# Designing a minibinder for an SbsA Ig-like protein

The target is an SbsA Ig-like domain-containing protein from a Gammaproteobacteria bacterium.

Target sequence: MRCHSGAGAPQGLQLDAAHSYALLVGVPSNEEPSLLRVKPGFPDSSYIVLKLEGSSGIVGAQMPFGGPPLPQSTIDVIRQWISDGAASGPMAGAAAARFAVTATFPEGEALVAPPLARIVVAFSHELDASLINDTTVHLERLGSGAPEPAGALSLRLAEGNPRALLIIPRGTLAAGSYRLTLRGSGGGALADVNARALGSDYVSEFIVDITP

Starting binder: SLSLPELIQEGLAYLVLYWERLDEEDGELSEEEREFYREQFLIYYMMLRARIRAEEAADDDDQ

Every structure and binding outcome here is a computed prediction, with no experimental affinity data behind it.

## The second helix and its neighbours

Suppose L2Y, L22V, I43T and I52S are introduced into the starting binder, our first reference. What happens to its binding? It is predicted to weaken. In the binder's second helix, I43 rests against target A164, and I52 against target T74 and V77. Smaller, polar side chains may cover these surfaces less well, but the variant cannot be placed reliably on the target, so its contacts are unknown.

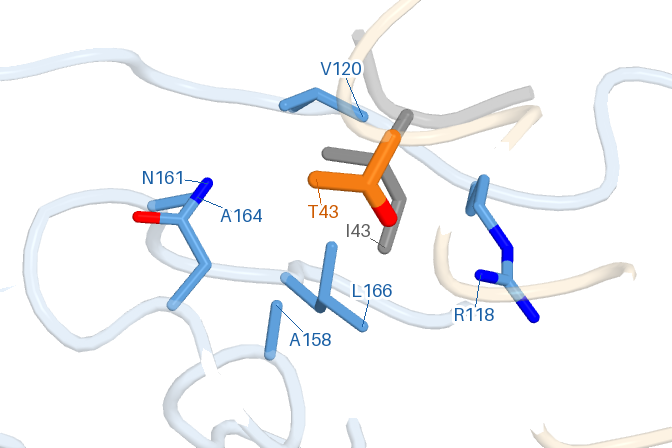
I43T near target N161 and A164, with the old side chain gray, the new one orange and target residues blue. Only one of the repeated predictions is pictured each time, with dashes for its possible hydrogen bonds; the text goes by what most predictions agree on, which may be fewer bonds.

Is a variant with Y18I, M46L and M47R a stronger binder than the reference? No, it is computed to be weaker. Binder Y18 only grazes target F65, while M46 lies on target F105 and V120, and M47 on target A122. Arginine brings a charge to these nonpolar strand residues, a plausible cost, though the variant's position is too uncertain to confirm it.

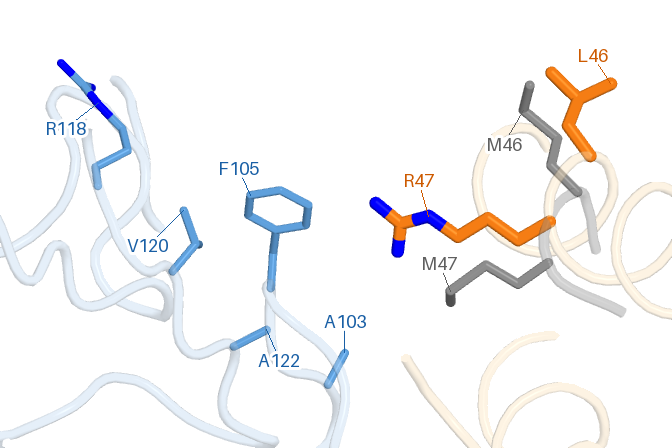
M46L and M47R beside target F105, V120 and A122.

Do E20D, E39R and I52Q affect how the binder holds the target? They seem to: predicted binding weakens, and no dependable arrangement emerges. Binder E20 hydrogen-bonds to target S29 and N30 and forms a salt bridge with target R37, partners that a shorter aspartate may struggle to reach. E39R reverses a charge paired with target R156, and I52Q makes a hydrophobic contact polar.

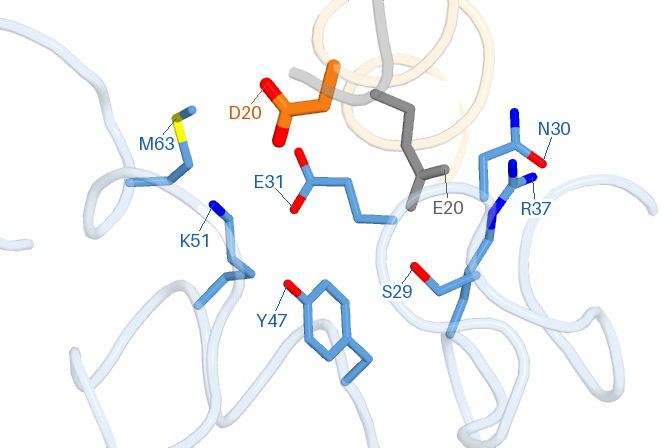
E20D, overlaid on the earlier design's pose, near target S29, N30 and R37.

What if the binder receives D23E, Q40N, F41V and A50G? Binding probably weakens. Binder Q40 hydrogen-bonds to target N161 and the backbone of E159, while binder F41 covers target P64 and L70. Both replacements are shorter and may fall short of these partners, although the model cannot settle where the variant sits. Binder D23 and A50 have no steady contacts to lose, but glycine tends to loosen a helix.

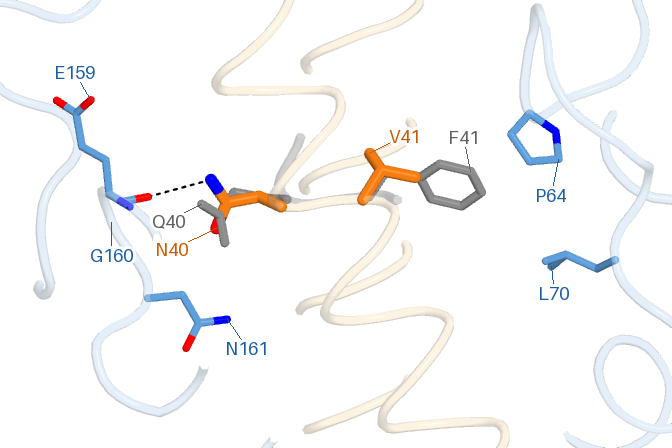
Q40N and F41V with target P64, L70, E159 and N161.

Does the F36Y, Y45H, L48F and R53F variant bind more strongly? No, the prediction is weaker binding, with an unresolved pose. Binder F36 sits against target L13, E159 and G160, Y45 against target L70 and T74, and L48 against target T74 and I78. R53 only brushes target E107. An added hydroxyl at 36 or a ring at 48 could crowd these contacts, but the effects cannot be separated.

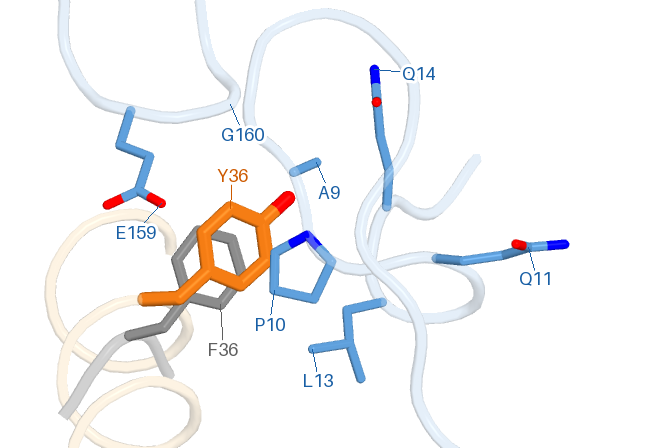
F36Y among target L13, E159 and G160.

## The first helix and the surfaces around it

Do L12R, Y14V and Y18M change binding? Apparently so: the modelled binding is far weaker. In the binder's first helix, L12 nestles among target L24, I48 and I78, while Y14 touches target Q14 and L15 and hydrogen-bonds to the latter's backbone. Placing a charged arginine in a hydrophobic cluster is a likely problem, though there is no trustworthy pose to check.

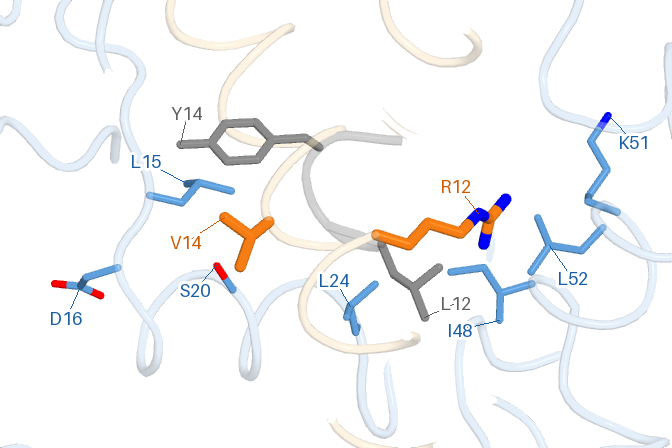
L12R and Y14V, overlaid on the earlier design's pose, near target L15, L24 and I48.

Suppose we introduce Q9S, L12A, Y14F and E20L. How does binding respond? It likely weakens, and the binder's placement becomes doubtful. Binder Q9 hydrogen-bonds to the backbone of target A17 and leans on target Y21 and W81, a long reach for serine. Alanine at 12 would leave the hydrophobic cluster underfilled, phenylalanine at 14 lacks a hydroxyl, and leucine at 20 cannot form a salt bridge with target R37.

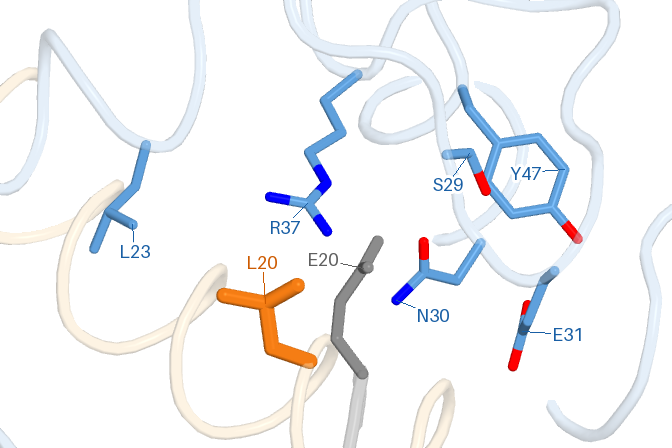
E20L facing target S29, N30 and R37.

Is the binder stronger with P5S, I8L, Q9D and Y18F? No, it is expected to be weaker. Binder P5, I8 and Q9 all meet target W81, and I8 also touches target V77 and I78. Reshaping that patch and adding a charge beside the tryptophan may spoil the fit. This remains an inference, since the new contacts cannot be determined.

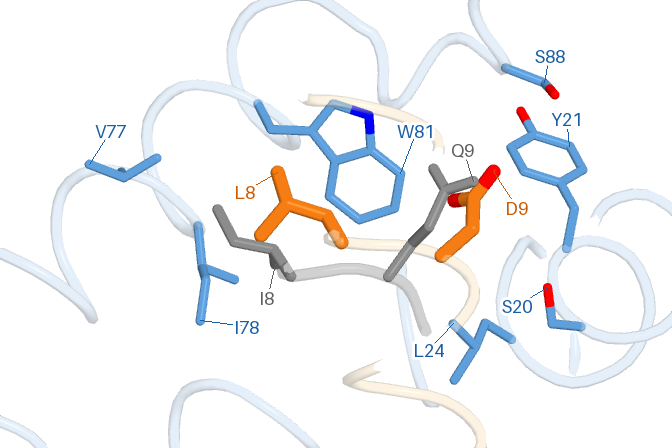
Q9D and I8L around target Y21, V77, I78 and W81.

Do Y14L, F36N, Y44I and R49W make a difference? They seem to: predicted binding falls sharply, leaving no credible pose. Binder Y44 and R49 make only glancing contacts in the reference. Y14L removes a ring beside target L15, and F36N removes the one covering target L13 and G160. A small polar asparagine may be a poor substitute there, but no single cause is established.

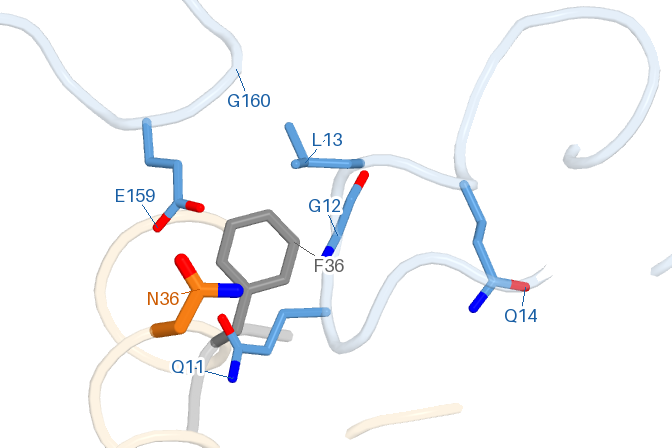
F36N near target L13, E159 and G160.

What happens with Y14V alone? Binding is predicted to improve, and this variant becomes the reference. Valine keeps the contact with target L15, while giving up the backbone hydrogen bond and the contact with target Q14. Elsewhere, binder L2 settles against target R163, L42 against target F105 and Y44 against target L15, though a few contacts, including binder E20's bond to target S29, disappear. The gain may come from a slight reseating of the binder. It also suggests that Y14V alone does not explain the earlier loss alongside L12R and Y18M.

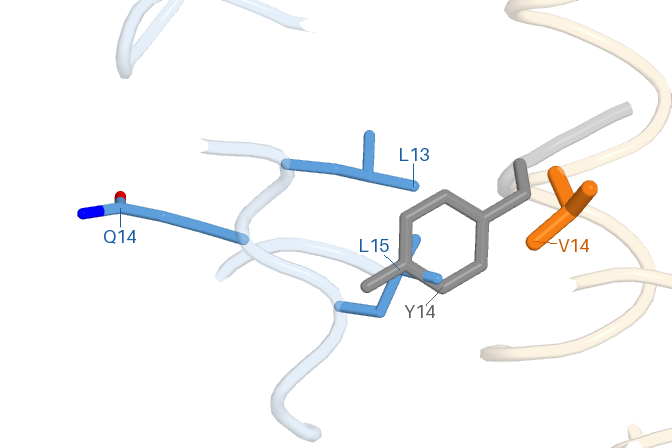
Y14V beside target L13, Q14 and L15.

## Both helices, from the target's strands to its loops

Does combining L2Y, V14Y and M46I give a stronger binder than this reference? Yes, by the prediction, and all are carried forward. The restored binder Y14 regains its hydrogen bond to the backbone of target L15, while Y2 touches target R163 more lightly than leucine does. Binder I46 keeps target A103, T104, F105 and V120 but lets go of V121 and A122. A compact hydrophobic side chain may suit this strand surface, though the credit cannot be divided. Valine at 14 is evidently dispensable in this combination.

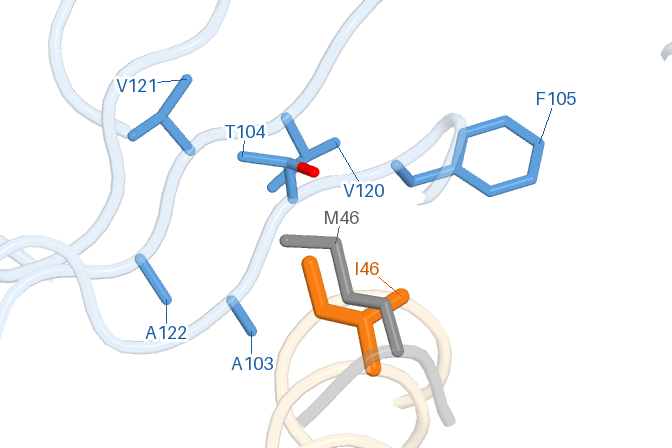
M46I against target A103, F105 and V120.

Does L4K affect binding? It doesn't appear to: the computed binding is about the same, so the reference stays. Lysine touches target V77 just as leucine does, presumably using its hydrocarbon stem while the charged tip stays in water. Binder L48 loses contact with target T74, at no evident net cost.

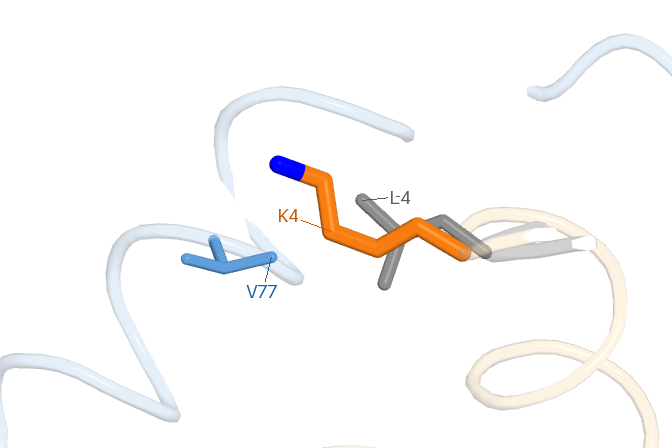
L4K next to target V77.

Suppose E10Y, E32R, L42F and Y45K go in together. What becomes of binding? It likely improves, making this the reference. Binder E10 hydrogen-bonds to target S20, whereas Y10 spreads across target L15, D16, A17 and S20 and bonds to the A17 backbone. Binder F42 adds target F105 to leucine's contact with V120, R32 reaches target P10 where glutamate has no steady partner, and K45 retains tyrosine's contact with target L70. Broader coverage by the new rings is a plausible explanation, although neither is tested alone.

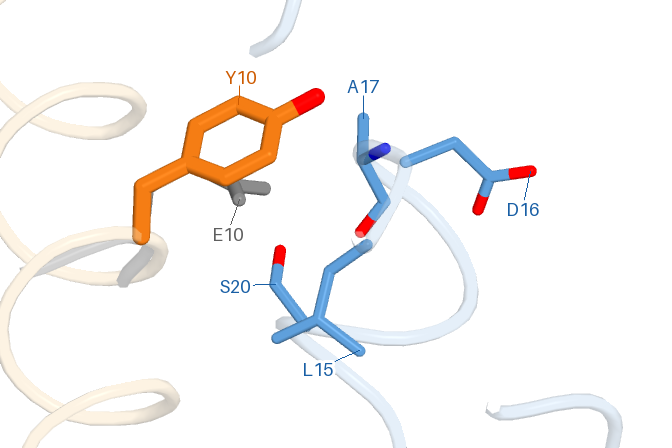
E10Y alongside target L15, D16, A17 and S20.

## Around target W81, F65 and T74

Is a variant with Q9N, W19E, L29G and R49Y stronger than the reference? Yes, it is predicted to be, and it takes over. Binder N9 gives up glutamine's hydrogen bonds to target A17 and S20, but touches target W81 as well as Y21. Binder E19 keeps target M63 and F65 and bonds to the F65 backbone, dropping tryptophan's links to target E31, K51 and A61. Binder Y49 trades arginine's salt bridge with target E107 for contact with T74, while retaining P71. Position 29 has no steady contact either way. With hydrogen bonds lost as well as gained, better shape matching may be what counts.

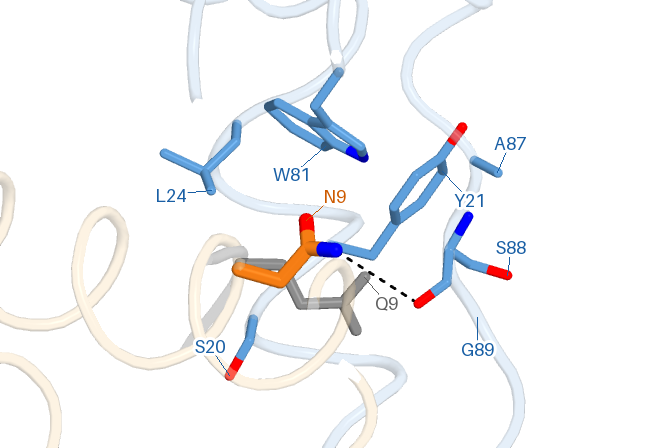
Q9N near target S20, Y21 and W81.

Do Y2L, N9L, L15A and Y49E alter binding? Seemingly not: the prediction is about level, and the reference is kept. Binder L2 still meets target R163, and L9 adds target S88 to Y21 and W81. Binder A15 and E49, however, largely withdraw from target M63 and P64, and from P71 and T74, respectively. Binder E19 leaves target F65 for a salt bridge with K51, close to the like charge of target E31. Gains and losses may cancel.

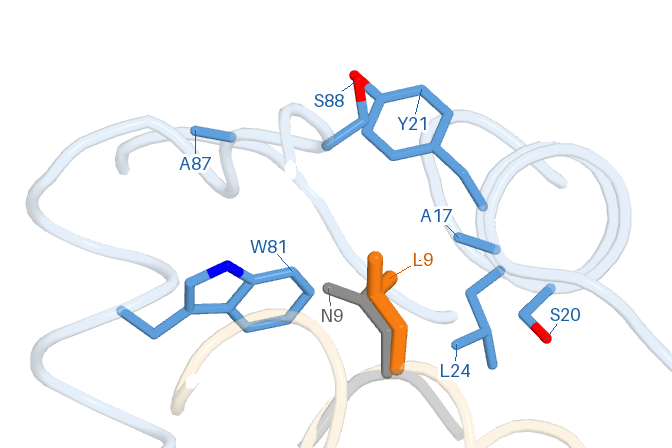
N9L with target A17, Y21, W81 and S88.

And if N9L comes with L17R, E28Q and Y49Q? Probably little changes in binding, and the reference stands. Binder L9 again reaches target S88, while R17 preserves leucine's contacts with target L15 and L23. Binder Q49 replaces tyrosine's packing with a hydrogen bond to target T74, and position 28 still has no steady partner. These sites appear to tolerate different chemistries, at least in combination.

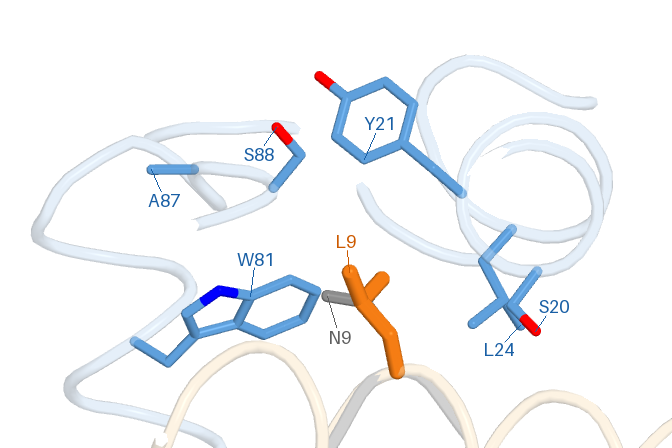
N9L among target Y21, W81 and S88.

## What the target wants

The best design comes from the step with Q9N, W19E, L29G and R49Y. It also carries L2Y, E10Y, E32R, L42F, Y45K and M46I. It is predicted to bind far better than the starting binder, and its interface is modelled with confidence.

Final binder: SYSLPELINYGLAYLVLYEERLDEEDGEGSEREREFYREQFFIYKIMLYARIRAEEAADDDDQ

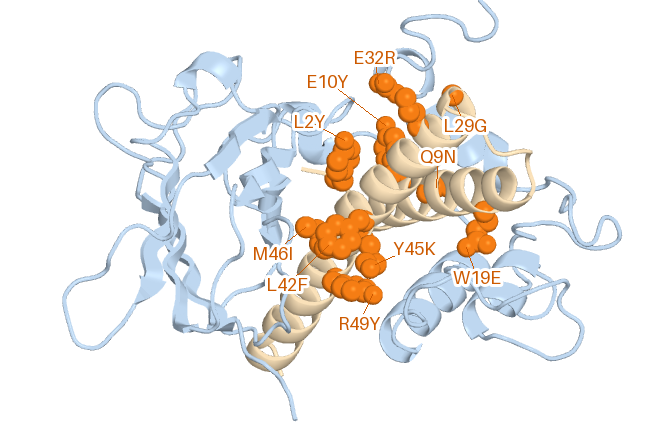
The final complex, with the target pale blue, the binder pale orange and side chains that differ from the start as orange spheres.

The predictions favor a hydrophobic centre. Binder I8 and L12 cover the target's helical patch of L24, I48, I78 and W81, with binder L48 and I52 nearby at target T74. Binder F42, I43, I46 and M47 cover the target's strands around F105, V120, A122 and A164. Rings at binder positions 10, 36 and 41 meet the target's loops.

Around that centre, the favored designs keep polar side chains with enough reach: binder E20 for target R37, E39 for a target arginine (R118 in the final model), and Q40 for target E159 and N161. Binder position 4 accepts leucine or lysine, 14 tyrosine or valine, and 9 glutamine, asparagine or leucine in suitable company.

The predictions argue against adding charge at binder 12 or 47, shrinking 12, 20, 36, 40 or 41, reversing the charge at 39, and making 43 or 52 polar. These warnings come from grouped mutations with uncertain poses, so each is provisional.